Side-chain changes in a minibinder against a Shewanella cytochrome c3 family protein

The target is a cytochrome c3 family protein from Shewanella.

Target sequence: MMKYLKIRYLLLTFAIVLFSNGAAAAELGKTHKNAGIGCADCHGNRKPSEAAPMFACIQCHDTKKLADTTKDIEPTNPHQNRHNGTETNCNTCHHQHKPSENACIGCHERWEFKKLP

Starting binder sequence: MKKLEKEALEISAAKKMSKKQRKWFLKILQRYYLNKKGYKFGTKEYKKKRIELSKKIAKKLLKFLKKYINENTPQEEIFDLFRKYVQSQ

The two are predicted to dock like this:
């Protein structure tokens, strides 16, 4: 019984790791980790299950500069809009531990973006 | 930015933010300053400069906490106020 419990735990842990490695979910978070950004830099002392607050992103990613950098992206600038100007919460689209998603498409059905890191 | 200053309450709430949260905010403010000035993240110079800025940036963080945050400020409002404060620097 103890041997099977350890094996099941290892298989469950191994499956979780394989699933995470096989998905793009960890890709952006891995990029930050490789650049020397630790878990606490995004999460502070908060639970890892909670989304990192937007101010953790802007320590390196200035929202106005980002909007300027992407001003020529078709079909629209993803970092400037009439809803929030340049201050749309980054977590609406960008995810560190799962694939990022296009939150605009639900209302703007033709606003596809080729790069969504 | 002037709106944040007008709407914020004077901080009485050093106890509202843990020591770890204050350190986290401090590091974010330091990095914002260095990145905005064009220092390259991860270099030895960046790390050295961040340490050299510690006293000045700690004073800025204390002013923010005293001016805008109090014991009744909800955590999510603190985060939004801090974001706006960082972007004003």
């Amino acid at each position: 019984m103890m041997k099977y419990l350890k094996i099941r735990y290892l298989l469950l842990t191994f499956a979780i790791v394989l699933f995470s490695n096989g998905a793009a979910a960890a890709e952006l978070g891995k990029t930050h980790k490789n650049a020397g950004i630790g878990c606490a830099d995004c999460h502070g002392n908060r639970k890892p299950s909670e989304a990192a607050p937007m101010f953790a992103c802007i320590q390196c990613h200035d929202t106005k500069k980002l909007a300027d950098t992407t001003k020529d992206i078709e079909p629209t600038n993803p970092h400037q809009n009439r809803h929030n100007g340049t201050e749309t919460n980054c977590n609406t689209c960008h995810h560190q531990h799962k694939p990022s998603e296009n939150a605009c498409i639900g209302c703007h059905e033709r606003w596809e973006f080729k790069k969504l890191p | 930015m002037k709106k944040l200053e007008k709407e914020a309450l004077e901080i009485s709430a050093a106890k509202k933010m843990s020591k770890k949260q204050r350190k986290w905010f401090l590091k974010i403010l330091q990095r914002y300053y260095l990145n905005k000035k064009g220092y390259k993240f991860g270099t030895k110079e960046y790390k050295k400069k961040r340490i050299e800025l510690s006293k000045k940036i700690a004073k800025k963080l204390l002013k923010f906490l005293k001016k805008y945050i109090n014991e009744n400020t909800p955590q999510e409002e603190i985060f939004d106020l801090f974001r706006k404060y960082v972007q004003s620097q």

All structures and effects on binding described here are computed estimates, and none has been tested by experiment.

1. Problem: What does I28Y, in the binder's helix 2, do to binding? Solution: It is predicted to weaken binding greatly. Ile28 rests against the target's Phe55, Ala56 and Gln59, whereas the tyrosine variant cannot be placed on the target with confidence. A long aromatic side chain probably needs more room than this site offers. The starting design remains the baseline.

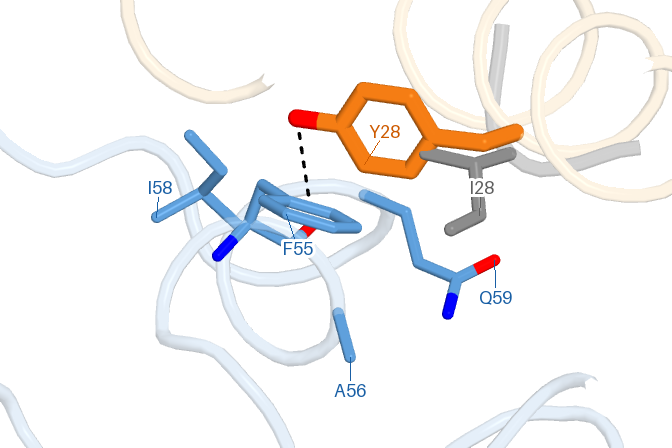
I28Y is shown with the old side chain in gray, the new one in orange, and target residues Phe55, Ala56, Ile58 and Gln59 in blue. Here and below, any dashes link polar atoms that lie close in one sampled model; some don't hold up in repeat predictions, and the text doesn't count them.

2. Problem: How does the binder respond to R83D in helix 4? Solution: The change is predicted to be strongly deleterious. Arg83 lies along the target's Met54 and Phe55 and forms a salt bridge with its Glu87. The variant has no reliable pose. Aspartate is much shorter and puts a negative charge near the glutamate, so it likely offers neither the packing nor the attraction. Arg83 stays.

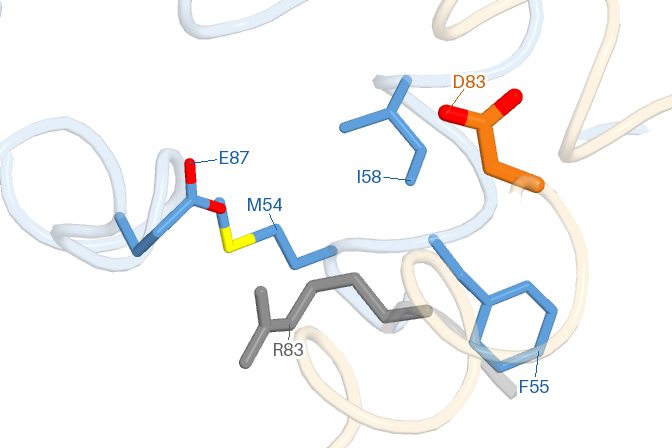
R83D, with the variant laid onto the earlier design's pose, is shown beside target Met54, Phe55, Ile58 and Glu87.

3. Problem: What follows from K27H in helix 2? Solution: Binding is predicted to diminish sharply. The binder's Lys27 makes a salt bridge with target Asp41, and with histidine the model finds no dependable arrangement. Histidine has less reach and is mostly uncharged at neutral pH, which probably makes it a poor partner for the carboxylate. Lysine is retained.

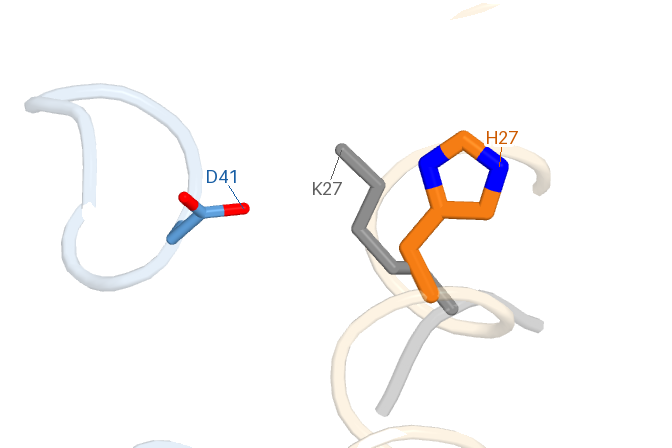
K27H is drawn near target Asp41, with the variant superimposed on the earlier design's pose.

4. Problem: How does N35V, further along helix 2, fare? Solution: It is predicted to weaken binding substantially. The binder's Asn35 hydrogen-bonds to the backbone of target Gln59 and touches Cys60. Valine keeps the Cys60 contact, but its side chain cannot form a hydrogen bond. This suggests that the polar link matters more here than the packing, and the change is dropped.

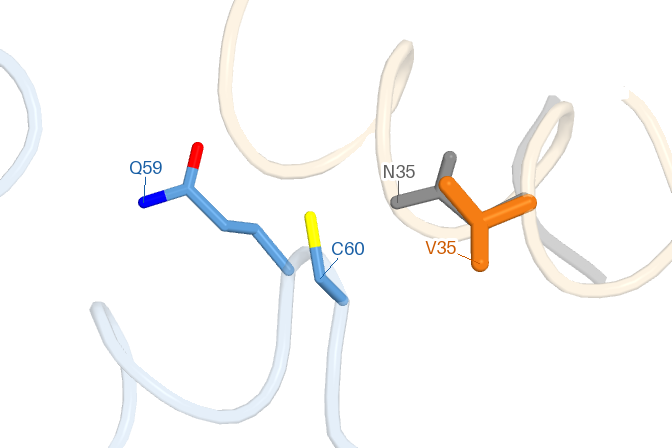
N35V appears with target Gln59 and Cys60.

5. Problem: What is the effect of F82Y in helix 4? Solution: A large loss of binding is predicted. The binder's Phe82 sits against target Phe55, while the variant's placement is uncertain. Tyrosine differs only by a hydroxyl, which may be crowded or lack a hydrogen-bond partner in these nonpolar surroundings. The baseline keeps Phe82.

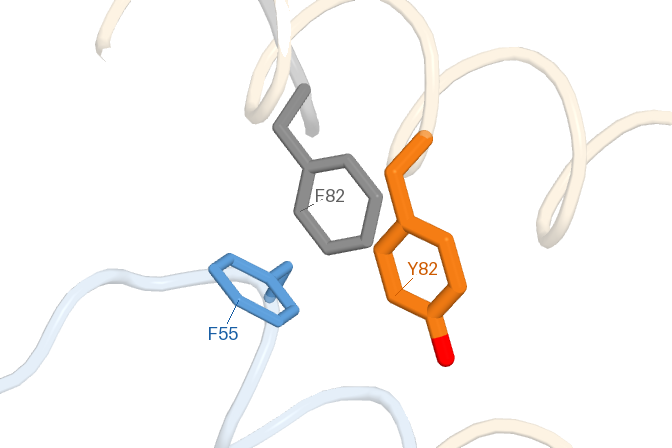
F82Y is shown next to target Phe55.

6. Problem: What happens with Y32W in helix 2? Solution: This change is predicted to be highly deleterious. The binder's Tyr32 leans on target Gln59, shares a backbone-to-backbone hydrogen bond with it, and also hydrogen-bonds to Asp62. No trustworthy pose emerges with tryptophan. Its wider ring lacks the hydroxyl and may disturb the close approach of the two backbones. Tyr32 is kept.

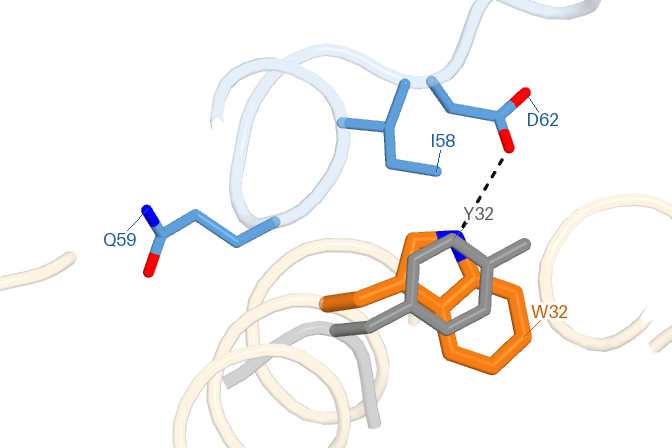
Y32W is drawn among target Ile58, Gln59 and Asp62.

7. Problem: How does I11K, in helix 1, affect binding? Solution: It is predicted to strengthen binding. Neither residue touches the target consistently, but contacts shift elsewhere. The binder's Tyr32 gains packing on target Ile58, its Lys36 a salt bridge with Asp62, and its Gln75 a hydrogen bond to Arg46. Meanwhile, binder Phe79, Phe82 and Arg83 lose contact with target Arg46, Phe55 and Met54, respectively. The effect seems indirect, and the contacts do not reveal its cause. The I11K variant becomes the baseline.

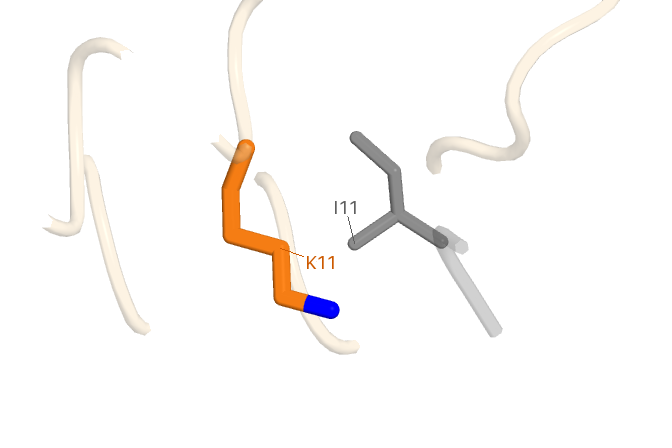
I11K is shown with the old binder laid onto the new pose and no target residue close enough to draw.

8. Problem: What does K20W in helix 2 do to this baseline? Solution: It is predicted to diminish binding greatly. The binder's Lys20 lies against Asn45 in a target loop, and the tryptophan variant yields no convincing complex. A flexible, charged side chain plausibly suits this polar spot better than a large, rigid ring. Lys20 remains.

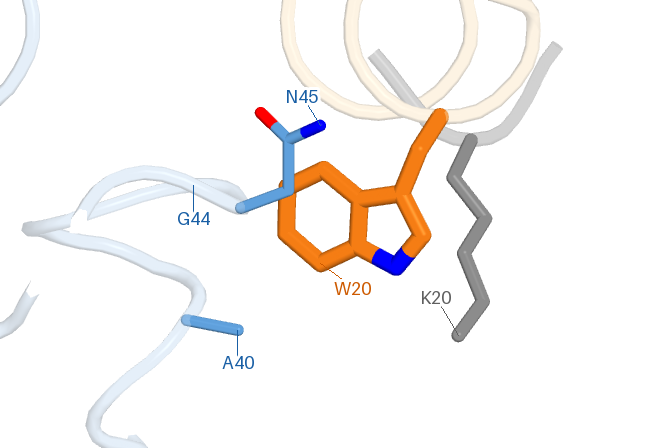
K20W is pictured with target Ala40, Gly44 and Asn45.

9. Problem: How does I28N in helix 2 compare with the baseline? Solution: Binding is predicted to weaken severely. Here the binder's Ile28 contacts target Phe55 and Gln59, while the asparagine variant has no well-defined pose. Excess bulk is an unlikely cause, but an amide is a poor match for the phenyl ring. Together with the tyrosine result, this suggests a need for a side chain that is both compact and nonpolar. The change is discarded.

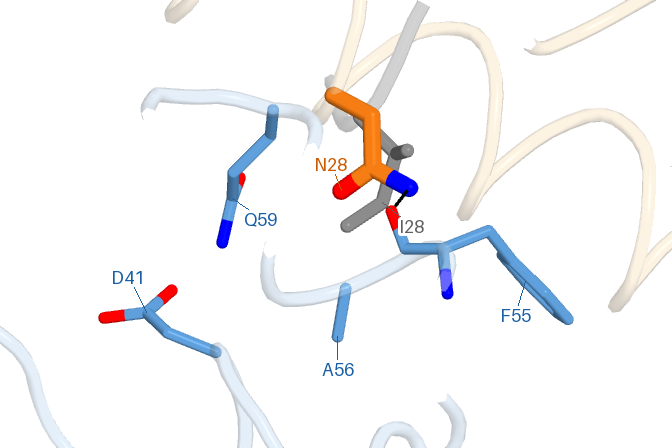
I28N is shown amid target Asp41, Phe55, Ala56 and Gln59.

10. Problem: What comes of F41I, in a binder loop? Solution: The change is predicted to be strongly deleterious. Phe41 packs against target Ile37, whereas isoleucine only grazes Ile37 and Cys60. The contacts that binder Tyr32, Lys36 and Gln75 gained with I11K disappear. In exchange, binder Trp24 gains a hydrogen bond to the backbone of target Asp41 and contact with Cys42, and binder Phe79 meets target Arg46 again. Isoleucine's branching near the backbone may suit the loop poorly, though the contacts do not establish this. Phe41 stays.

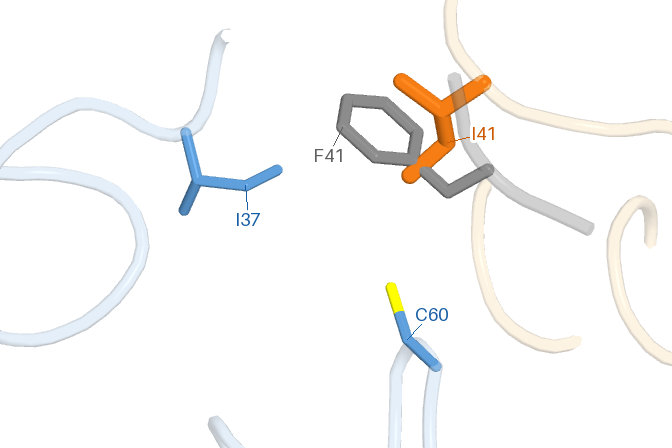
F41I is drawn beside target Ile37 and Cys60.

11. Problem: What is the result of F79T in helix 4? Solution: It is predicted to weaken binding greatly. The binder's Phe79 covers target Phe55 and Ile58, but threonine reaches only Ile58. Binder Gln75 and Glu76 also lose Phe55, and Gln75 loses its hydrogen bond to target Arg46. New hydrogen bonds from binder Trp24 to the target's Asp41 backbone and from Arg31 to target Gln59, plus packing of binder Phe82 on Phe55, apparently cannot make up for the missing ring. The baseline is unchanged.

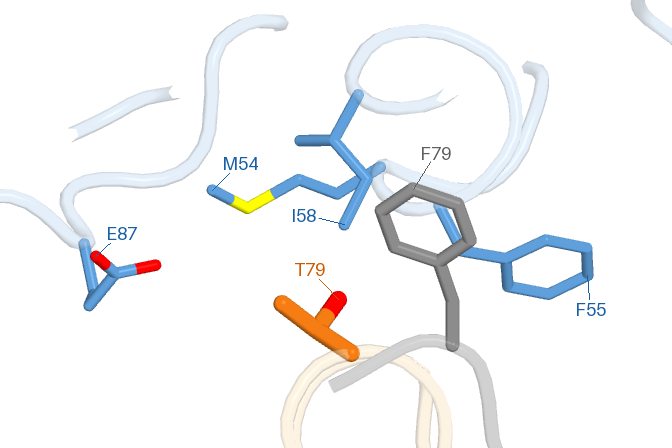
F79T, with the old binder laid onto the new pose, is shown near target Met54, Phe55, Ile58 and Glu87.

12. Problem: How does K36R in helix 2 perform? Solution: It is predicted to be about neutral. The binder's Lys36 forms a salt bridge with target Asp62, while arginine makes no lasting target contact despite having the same charge. Elsewhere, binder Trp24 gains a hydrogen bond to the backbone of target Asp41. The salt bridge may contribute little, or the new bond may offset its loss. The change is not adopted.

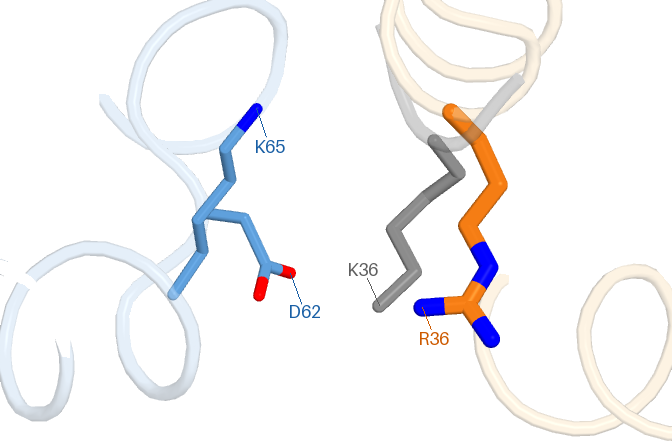
K36R appears with target Asp62 and Lys65.

13. Problem: What does F25M in helix 2 bring? Solution: It is predicted to boost binding. Both side chains rest on target Phe55. Binder Trp24 gains a hydrogen bond to the target's Asp41 backbone and contact with Cys42, and binder Ile28 regains target Ala56. Binder Asn35 loses target Cys60, and the links from binder Lys36 to target Asp62 and from Gln75 to target Arg46 vanish. Flexible methionine may preserve nonpolar contact while letting its neighbors settle more closely. The baseline is now I11K/F25M.

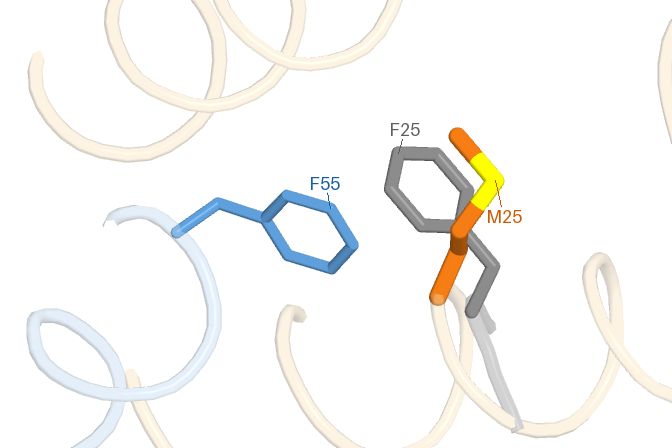
F25M is shown against target Phe55.

14. Problem: What does F79T do when Met25 is present? Solution: It is again predicted to be strongly deleterious. In this baseline the binder's Phe79 spans target Arg46, Pro53 and Phe55, and the threonine variant cannot be positioned reliably. The agreement between the two backgrounds suggests that a small polar residue cannot replace this broad hydrophobic surface. Phe79 is retained.

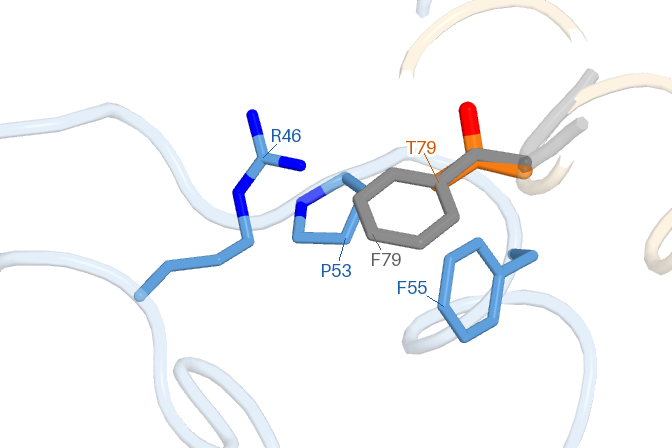
F79T is drawn with target Arg46, Pro53 and Phe55.

15. Problem: How does R31Q in helix 2 alter binding? Solution: Binding is predicted to diminish. The binder's Arg31 forms a salt bridge with target Asp41, and both hydrogen-bonds to and lies against target Gln59. Glutamine preserves only the hydrogen bond. Being shorter and uncharged, it presumably cannot tie the two target residues together as arginine does. Arg31 stays.

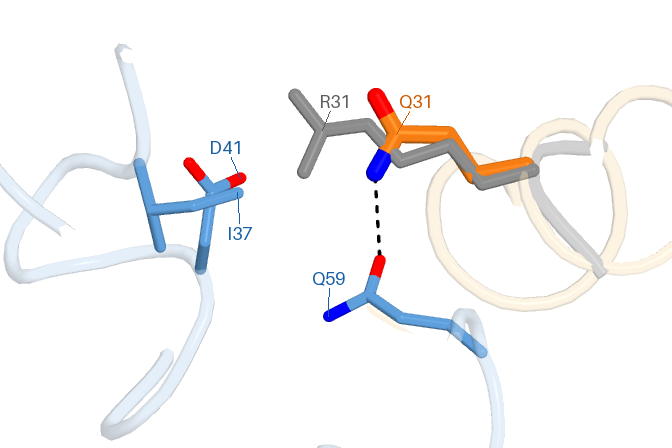
R31Q is pictured near target Ile37, Asp41 and Gln59.

16. Problem: What is the effect of F41L in the binder loop? Solution: It is predicted to leave binding essentially unchanged. Phe41 packs against target Ile37, which leucine merely brushes. Isoleucine also made only faint contact yet fared far worse, in an earlier baseline, so reduced packing on Ile37 does not explain the difference. Side-chain shape within the loop may matter more. The baseline keeps Phe41.

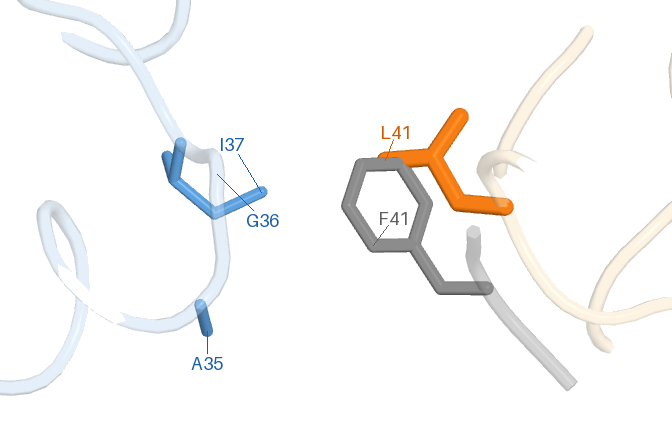
F41L is shown beside target Ala35, Gly36 and Ile37.

17. Problem: How does I28V in helix 2 fare? Solution: It is predicted to be beneficial. The binder's Ile28 touches target Phe55, Ala56 and Gln59, and valine keeps Phe55 and Gln59 while giving up Ala56. Unlike tyrosine or asparagine, valine is both small and nonpolar. Removing one carbon may ease a tight fit while preserving the useful packing. The change is carried forward.

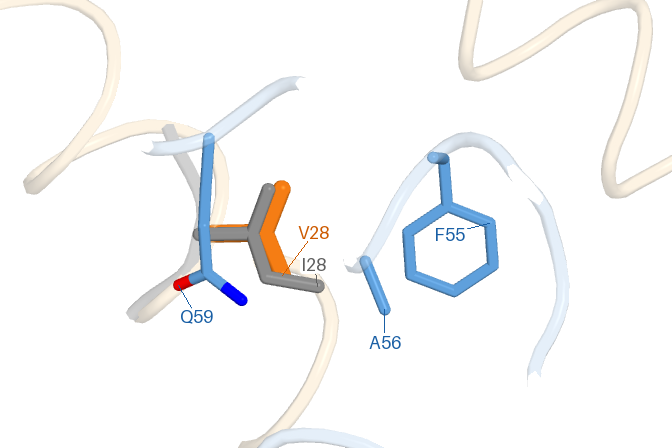
I28V is drawn with target Phe55, Ala56 and Gln59.

The best design is I11K/F25M/I28V. It has a confidently modeled interface and is predicted to bind far better than the starting design. Its contacts closely resemble the original ones, so the gain may come from a better fit at the same site.

Final binder sequence: MKKLEKEALEKSAAKKMSKKQRKWMLKVLQRYYLNKKGYKFGTKEYKKKRIELSKKIAKKLLKFLKKYINENTPQEEIFDLFRKYVQSQ

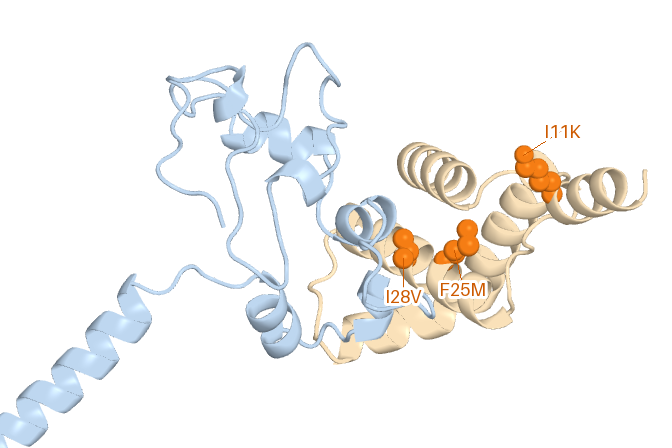
The final complex shows the target in pale blue, the binder in pale orange, and the side chains that differ from the start as orange spheres.

The predictions favor a binder that surrounds target Phe55 with well-fitted nonpolar side chains from helices 2 and 4: flexible methionine at 25, compact valine at 28, and phenylalanine at 79 and 82. Binder Trp24 also touches Phe55 and hydrogen-bonds to the backbone of target Ala40 and Asp41, though it was never varied.

Around this core, the models prefer long, positive side chains facing the target's acids, with binder Lys27 and Arg31 at Asp41 and binder Arg83 at Glu87. They also favor binder Tyr32 and Asn35 for hydrogen bonds to the target's Gln59 backbone, Tyr32 for its bond to target Asp62, and Lys20 beside target Asn45. Binder position 41 accepts phenylalanine or leucine, position 36 accepts lysine or arginine, and lysine is preferred to isoleucine at 11, away from the interface.

The predictions argue against larger rings at binder positions 20, 28 and 32, added polar groups at 28, 79 and 82, valine at 35, isoleucine at 41, and removing or reversing the positive charge at 27, 31 or 83.